# Reading a nanobody interface on a PepSY domain-containing protein

The target is a PepSY domain-containing protein from Methyloceanibacter, and the sequence shown may be one domain of it. The binder is a nanobody. Every structure and every outcome below is computed, with binding judged in silico by how a model rates the interface; nothing has been measured.

Target sequence: MRILITAFALMFAMTTASFATDEALTEEQVEGVQTAIKAMGCTVEDTDIEMEKSGYEAEDVVCEDDVQYDVYLDKDFKVTNKVKED

Starting design: QVQLQESGGGLVQAGGSLRLSCAASERLSSINAVGWFRQGPGKEREFAAAIFPDIDFTYYADSVKGRFTISRDNDKNTVYLQMNSLKPDDTAVYYCAAGEEAGYGNIYEEDGYDYWGQGTQVTVSS

The predicted pose of the binder on its target:
Amino acid sequence: MRILITAFALMFAMTTASFATDEALTEEQVEGVQTAIKAMGCTVEDTDIEMEKSGYEAEDVVCEDDVQYDVYLDKDFKVTNKVKED
Amino acid sequence: QVQLQESGGGLVQAGGSLRLSCAASERLSSINAVGWFRQGPGKEREFAAAIFPDIDFTYYADSVKGRFTISRDNDKNTVYLQMNSLKPDDTAVYYCAAGEEAGYGNIYEEDGYDYWGQGTQVTVSS
């Protein structure tokens, strides 16, 4: 009668990392930025939306007559600033 | 240099209303953002509301959303804060602030603003 208890150290350190950084924008991310830009009364092309370390940048945003802006958003799609384009 | 002059503070009963004014020494078209911050007794100064005067778009802290309305009059170089349904917790010194166009600062934080008014006291009694 042989009872062998073998202790194996199994590494269960595999909580999946949920977020990859610097990847192409998902449809959800584009929609989130578009919703925020629309709430400003402005428009932007999907291809003018870029991911940044702290959130997003929407370039060539058109709001009022003949004025374009760069718009900055956080990761929650909250507008944090805008800068008038030259 | 932008100089800001606040007015309209005072004592009001709970549930009452006040309108604050912030007059700018420069045209609002040369100002990127105007914000209202407030500092209650024993508290840090906190964001209340902001506007981009050029596009007339507004932002509010959750604690004031639906009760406060920020607006602007570009012809008078003035930004207003209409405060309705006032509560004792709204008691604070209210500061107007202005940010320059070239900055990338966050408009919800003090560092997004370059010029500050002297503050006006709002006191809400129960």

Residues are numbered straight along each chain, not by an antibody scheme.

## How the starting design sits

The nanobody leans mainly on one stretch of the target, K78 to V83, with further contacts at M40, Y69 and Y72. From CDR1, N32 hydrogen-bonds to the target's N81 and K82. In CDR2, F52 packs against N81 and K82, D54 forms a salt bridge with K82 and a hydrogen bond to Y69, I55 lies against C63, Y69 and K82, F57 covers A39 and M40, and Y59 meets V79.

CDR3 supplies the rest. The backbones of G103 and G105 hydrogen-bond to N81, and I107 pairs backbone to backbone with T80. Y104 sits against Y72 and V83, N106 against T80, and Y108 against K78 and T80. This design is the first incumbent, and each variant is compared with the incumbent of its moment.

## G103→W

What happens when a CDR3 glycine becomes tryptophan, the largest side chain?

Prediction: a large loss, so the incumbent stays. G103 has no side chain, and its backbone hydrogen-bonds to the target's N81. With W103 the model cannot settle on a pose, so no new contacts can be read. A likely reason is bulk: a large ring has to fit where there was almost nothing.

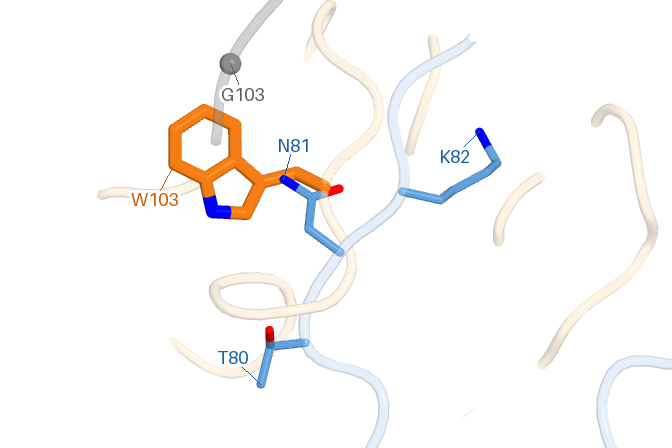
G103→W beside the target's T80, N81 and K82, with the variant laid onto the earlier pose; the old side chain is gray, the new one orange and the target's residues blue. The close-ups each come from a single predicted structure, whose polar contacts are dashed; the text goes by what most predictions agree on, which may be fewer bonds.

## N32→Y and I107→Y

Can tyrosine serve at two positions at once, one in CDR1 and one in CDR3?

Prediction: this pair is expected to hurt badly, and neither mutation is kept. N32 uses its side chain to hydrogen-bond to N81 and K82, including the backbone of K82. I107 pairs with T80 through its backbone and packs against N81. Neither tyrosine gets a reliable placement. Both are much larger than the residues they replace, which may be the trouble, but the pair cannot say which one matters more.

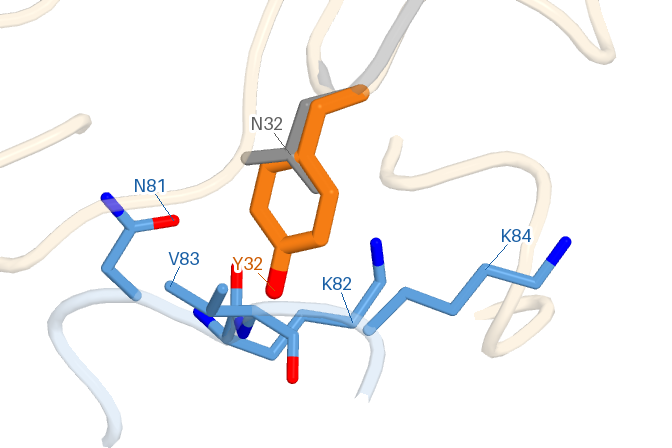
N32→Y, laid onto the earlier pose, with the target's N81, V83 and K84 and the lysine K82.

## E101→D and Y104→R

In CDR3, how does a shorter acid at 101 fare alongside a change from aromatic to positive at 104?

Prediction: a clear gain, and this variant becomes the incumbent with both mutations. The contacts do not explain it. Y104 packed against the target's Y72 and V83, whereas R104 only grazes N81. At 101, the acid stays at the edge of the interface, near V83. The target has many acidic residues, so a positive charge may suit it, but the credit belongs to the pair.

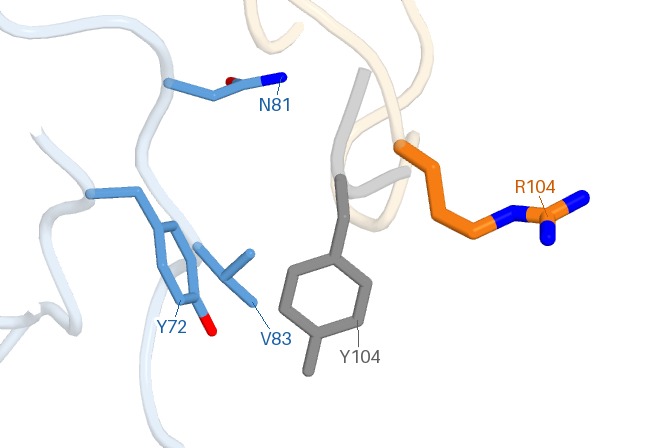
Y104→R near the target's Y72, N81 and V83.

## I55→Q and G103→Q

Would glutamine, polar and flexible, do the work of a CDR2 isoleucine and a CDR3 glycine?

Prediction: a large loss; the incumbent holds. Q55 gains hydrogen bonds to the target's D65 and Y69 and still lies against Y69 and K82, but contact with C63 is gone. Q103 keeps its backbone hydrogen bond to N81. Elsewhere, N32 loses its hydrogen bond to the K82 side chain, while F57 reaches K82 and R104 reaches Y72. Swapping a greasy side chain for a polar one at 55 may cost more than the new bonds return, though the two mutations are not separated.

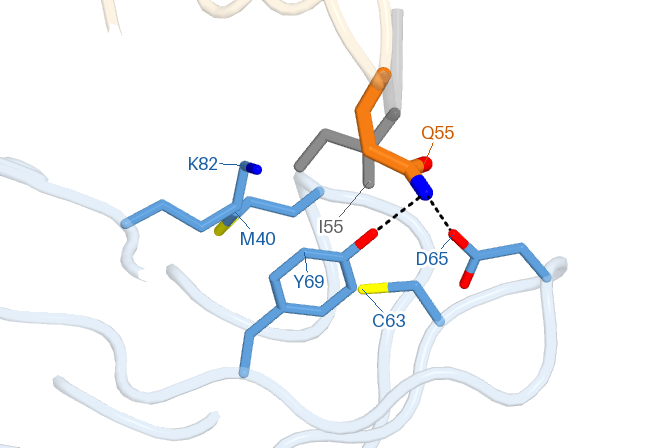
I55→Q with the target's M40, C63, D65, Y69 and K82.

## I55→F

If 55 stays hydrophobic but turns aromatic, does it still fit?

Prediction: no, the loss is large, and I55 remains. F55 keeps its packing against Y69 and K82 but gives up C63, and Y108 loses its hydrogen bond to the backbone of V79. Phenylalanine is bigger and flatter than isoleucine, so shape, as well as greasiness, probably counts here.

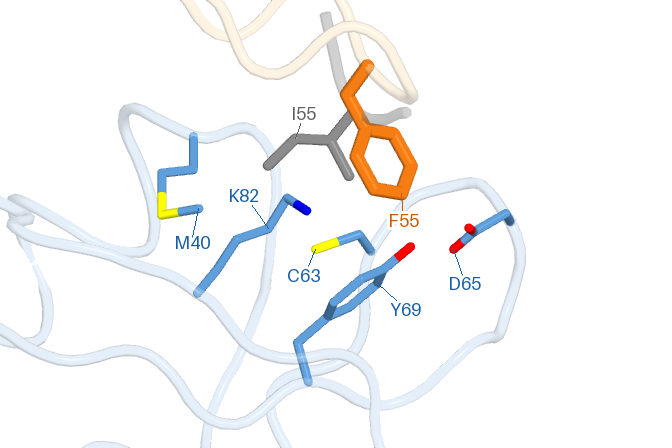
I55→F with the target's M40, C63, D65, Y69 and K82.

## D54→Y and D101→W

What if two acids, one in CDR2 and one in CDR3, both give way to large aromatics?

Prediction: expected to hurt badly, so both acids stay. In the incumbent, D54 holds a salt bridge with the target's K82, while D101 has only a slight contact with V83. The model finds no dependable arrangement for the variant. Losing the negative charge opposite K82 is a plausible cause, but W101 came along and may share the blame.

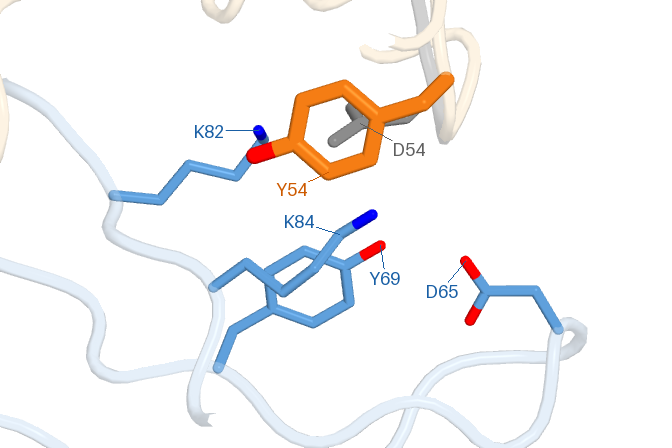
D54→Y, laid onto the earlier pose, with the target's D65, Y69, K82 and K84.

## D101→Y and N106→F

Does CDR3 accept two more aromatic rings, at 101 and 106?

Prediction: another large loss, with the incumbent unchanged. F106 still packs against the target's T80, just as N106 did, and Y101 finds no lasting contact. The one listed loss is from Y108, whose hydrogen bond to the backbone of V79 disappears. That seems too little to account for so large a drop, and the two mutations cannot be told apart.

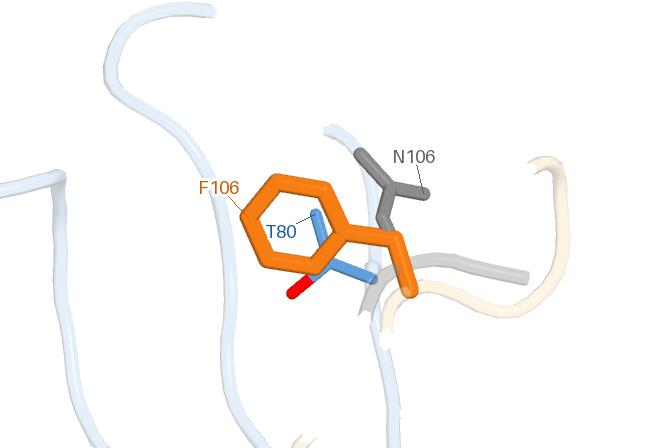
N106→F beside the target's T80.

## F52→E and Y108→D

Could acids replace two aromatics, F52 in CDR2 and Y108 in CDR3?

Prediction: a large loss, and neither acid is carried forward. F52 packs against the target's V79, N81 and K82. Y108 packs against K78, V79 and T80 and hydrogen-bonds to the backbone of V79. The variant has no trustworthy pose. Small charged groups cannot replace the broad surface of two rings, which probably matters even with lysines nearby.

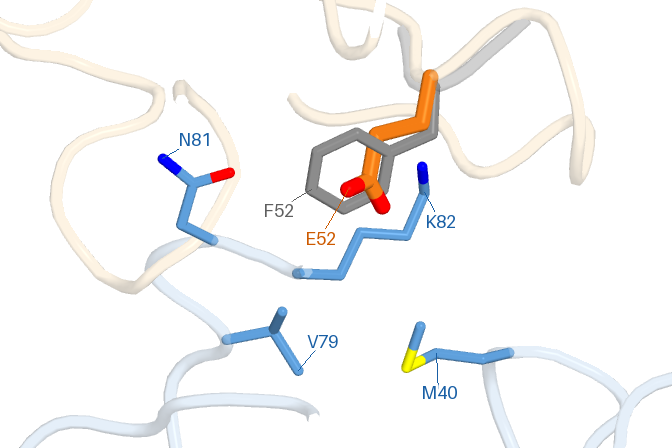
F52→E, laid onto the earlier pose, with the target's M40, V79, N81 and K82.

## F52→W and D54→N

In CDR2, what comes of a larger ring at 52 and a neutral look-alike at 54?

Prediction: this too is expected to hurt badly; the incumbent stays. F52 covers V79, N81 and K82, and D54 has its salt bridge with K82. Neither replacement can be placed with confidence. Asparagine is close to aspartate in size but lacks its charge, so a weaker hold on K82 is one possible cause; the added bulk of tryptophan is another.

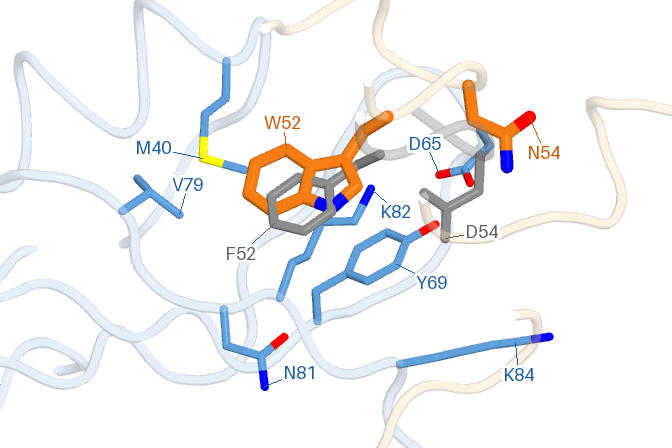
F52→W and D54→N around the target's M40, D65, Y69, V79, N81, K82 and K84.

## I107→Q

With nothing else altered, can glutamine stand in for I107 in CDR3?

Prediction: a large loss, and I107 is retained. Isoleucine packs against the target's T80 while its backbone pairs with the same residue. With Q107 the pose is no longer reliable. Any residue has a backbone that could in principle pair with T80, so the hydrophobic side chain itself appears to matter.

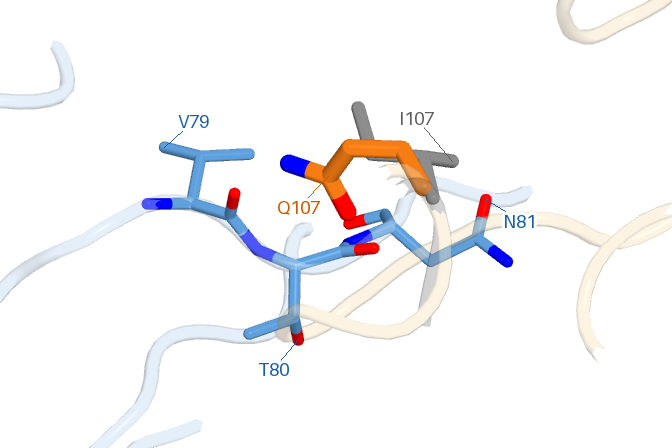
I107→Q, laid onto the earlier pose, with the target's V79, T80 and N81.

## N32→T

Is a smaller polar residue enough at 32 in CDR1?

Prediction: it is not, and the loss is large; N32 stays. Asparagine hydrogen-bonds to N81 and K82, side chain and backbone alike in the case of K82. T32 merely brushes both residues. Threonine is polar but shorter and has no amide group, so it probably cannot make the same set of bonds.

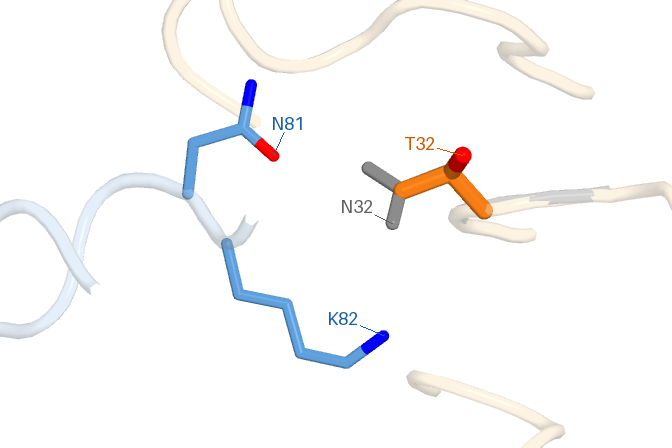
N32→T with the target's N81 and K82.

## D54→N

Taken alone, what does removing the charge at 54 do?

Prediction: a clear loss, though not a large one, so the incumbent keeps D54. N54 hydrogen-bonds to the target's Y69 and K82, but the salt bridge with K82 is gone, and I55 no longer packs against Y69. The simplest reading is that a full negative charge suits the lysine better than a neutral amide does.

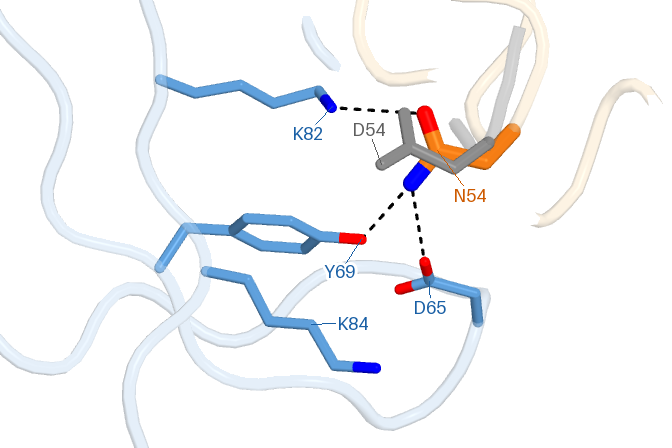
D54→N with the target's D65, Y69, K82 and K84.

## F52→W and N106→F

Here tryptophan returns at 52, now with phenylalanine at 106 in CDR3. Does the pairing work?

Prediction: a large loss, and neither mutation is kept. F52 had packed against V79, N81 and K82, and N106 against T80; the variant has no pose the model trusts. Added bulk at both places may be too much, but neither mutation has been tried by itself, so the blame stays shared.

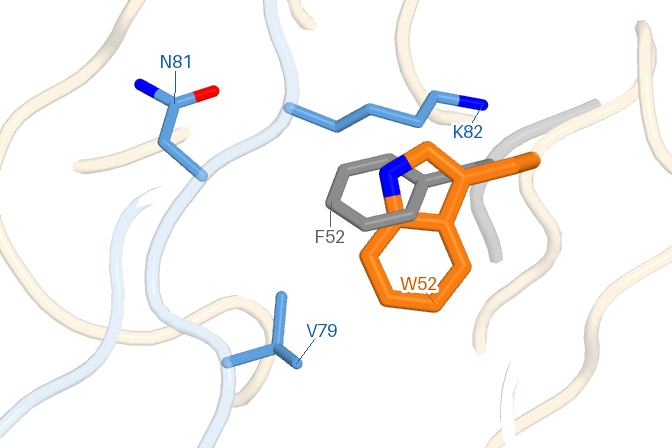
F52→W with the target's V79, N81 and K82.

## G99→I

What does a hydrophobic side chain do at 99, a CDR3 position with no lasting contact to the target?

Prediction: a clear gain, and I99 joins the incumbent. The new side chain just reaches N81. The more visible change is nearby, where R104 now hydrogen-bonds to the target's Y72. Isoleucine may be helping indirectly, by favoring a useful loop shape, but that is only an inference.

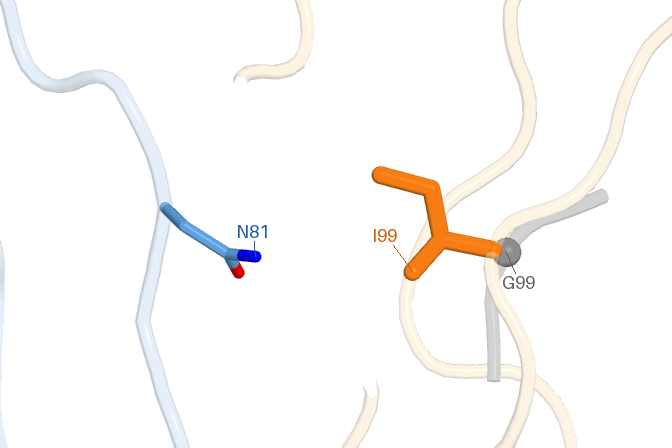
G99→I beside the target's N81.

## E100→A and D101→E

Do the two neighboring acids in CDR3 matter, if one loses its charge and the other grows longer?

Prediction: essentially no change, so the incumbent stays as it is. Neither position has a steady contact with the target before or after, which fits the flat result. Because E101 was the starting residue, its return here alongside A100 gives no sign that the shorter acid is essential.

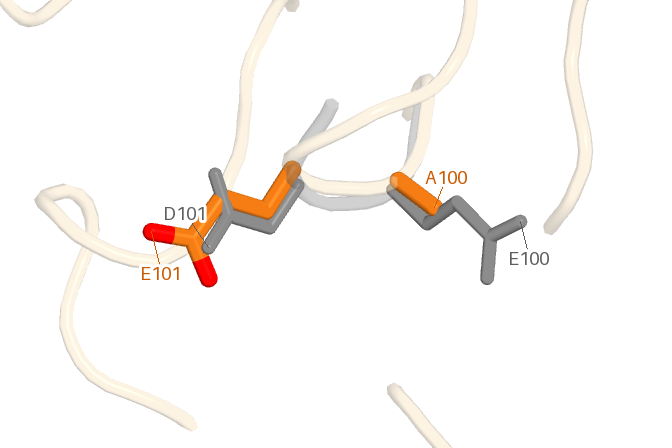
E100→A and D101→E, with no target residue close enough to be drawn.

## F57→I

Can a smaller, non-aromatic side chain take over from F57 in CDR2?

Prediction: a clear gain, and I57 is carried forward. The contact list alone would not suggest it: F57 covered the target's A39 and M40, I57 keeps only M40, and Y108 loses both its hydrogen bond to the backbone of V79 and its packing on T80. Isoleucine is still hydrophobic, which suits M40, but the source of the gain is unclear.

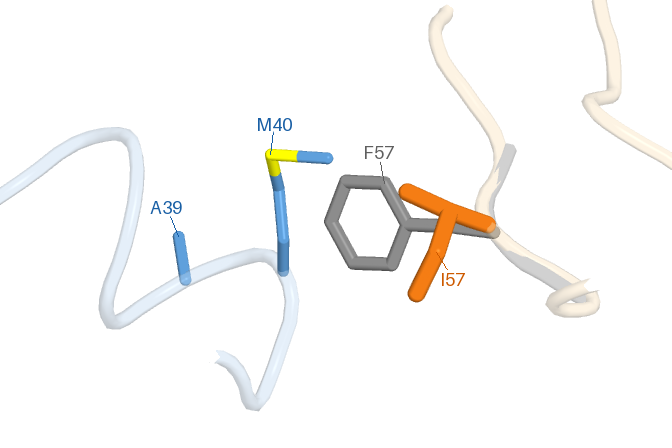
F57→I with the target's A39 and M40.

## F52→M

If 52 keeps its hydrophobic character but loses its ring, what follows?

Prediction: a clear loss, so F52 stays. M52 still packs against N81 and K82 but no longer reaches V79. A flexible chain probably covers this patch less fully than the aromatic ring.

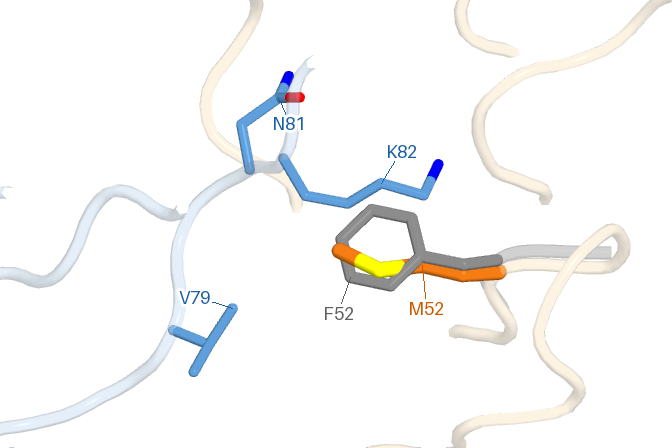
F52→M with the target's V79, N81 and K82.

## G105→R

Does a long, positive side chain pay its way at 105 in CDR3?

Prediction: a clear loss, and the glycine is kept. G105 gives a backbone hydrogen bond to N81; R105 packs against N81 instead. R104 swaps its bonds to Y72 and N81 for salt bridges with the target's E52 and E57, and A102 gains contact with V83. These new charge pairs evidently do not make up for what is lost, perhaps because the bulky side chain disturbs a tight loop.

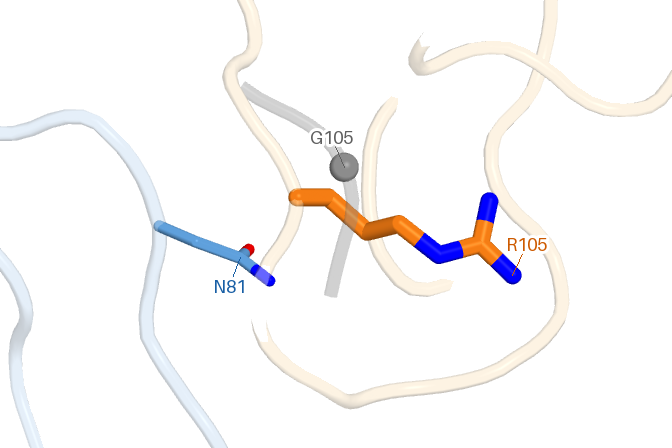
G105→R beside the target's N81.

## The overall best

The best design is the F57→I variant, which carries E101→D, Y104→R, G99→I and F57→I. Against the starting design it shows a large predicted gain.

Final design: QVQLQESGGGLVQAGGSLRLSCAASERLSSINAVGWFRQGPGKEREFAAAIFPDIDITYYADSVKGRFTISRDNDKNTVYLQMNSLKPDDTAVYYCAAIEDAGRGNIYEEDGYDYWGQGTQVTVSS

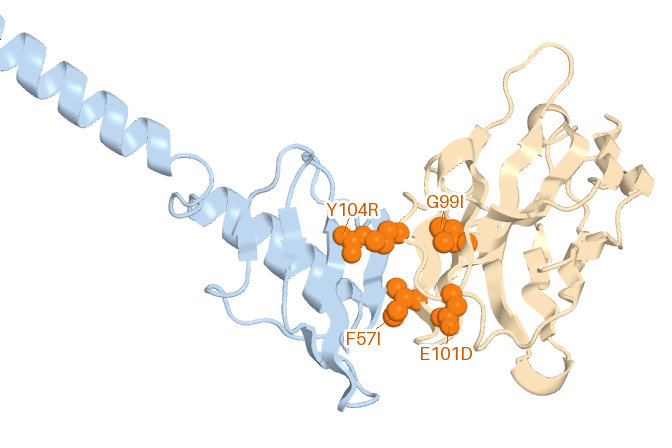
The whole final complex, with the target pale blue, the binder pale orange and the side chains that differ from the start as orange spheres.

## What this target wants from a binder

The predictions favor a close fit along the target's T80 to V83, anchored by N81 and K82. At 32, asparagine is preferred for its hydrogen bonds; threonine alone loses heavily. At 54, the negative charge opposite K82 is worth keeping, since even asparagine costs something.

Hydrophobic positions are particular about shape. Position 52 favors phenylalanine over methionine, while tryptophan and glutamate there were tried only in losing pairs. Positions 55 and 107 favor isoleucine: phenylalanine at 55 and glutamine at 107 each lose heavily alone. Position 57, facing M40, does better with isoleucine than with phenylalanine.

In CDR3, G103 and G105 are best left as glycines, for each offers its backbone to N81, and a bulky replacement at either is predicted to hurt. That caution does not cover every glycine, as isoleucine at 99 helps. Arginine at 104 ends up bonded to Y72, though its arrival was tested only together with D101. Acids at 100 and 101 look loosely constrained, while aromatics at 101 and phenylalanine at 106 appeared only in losing pairs and remain doubtful.

The main things to avoid are extra bulk where the loops sit close, and polar or neutral swaps that give up greasy contact or the charge facing K82.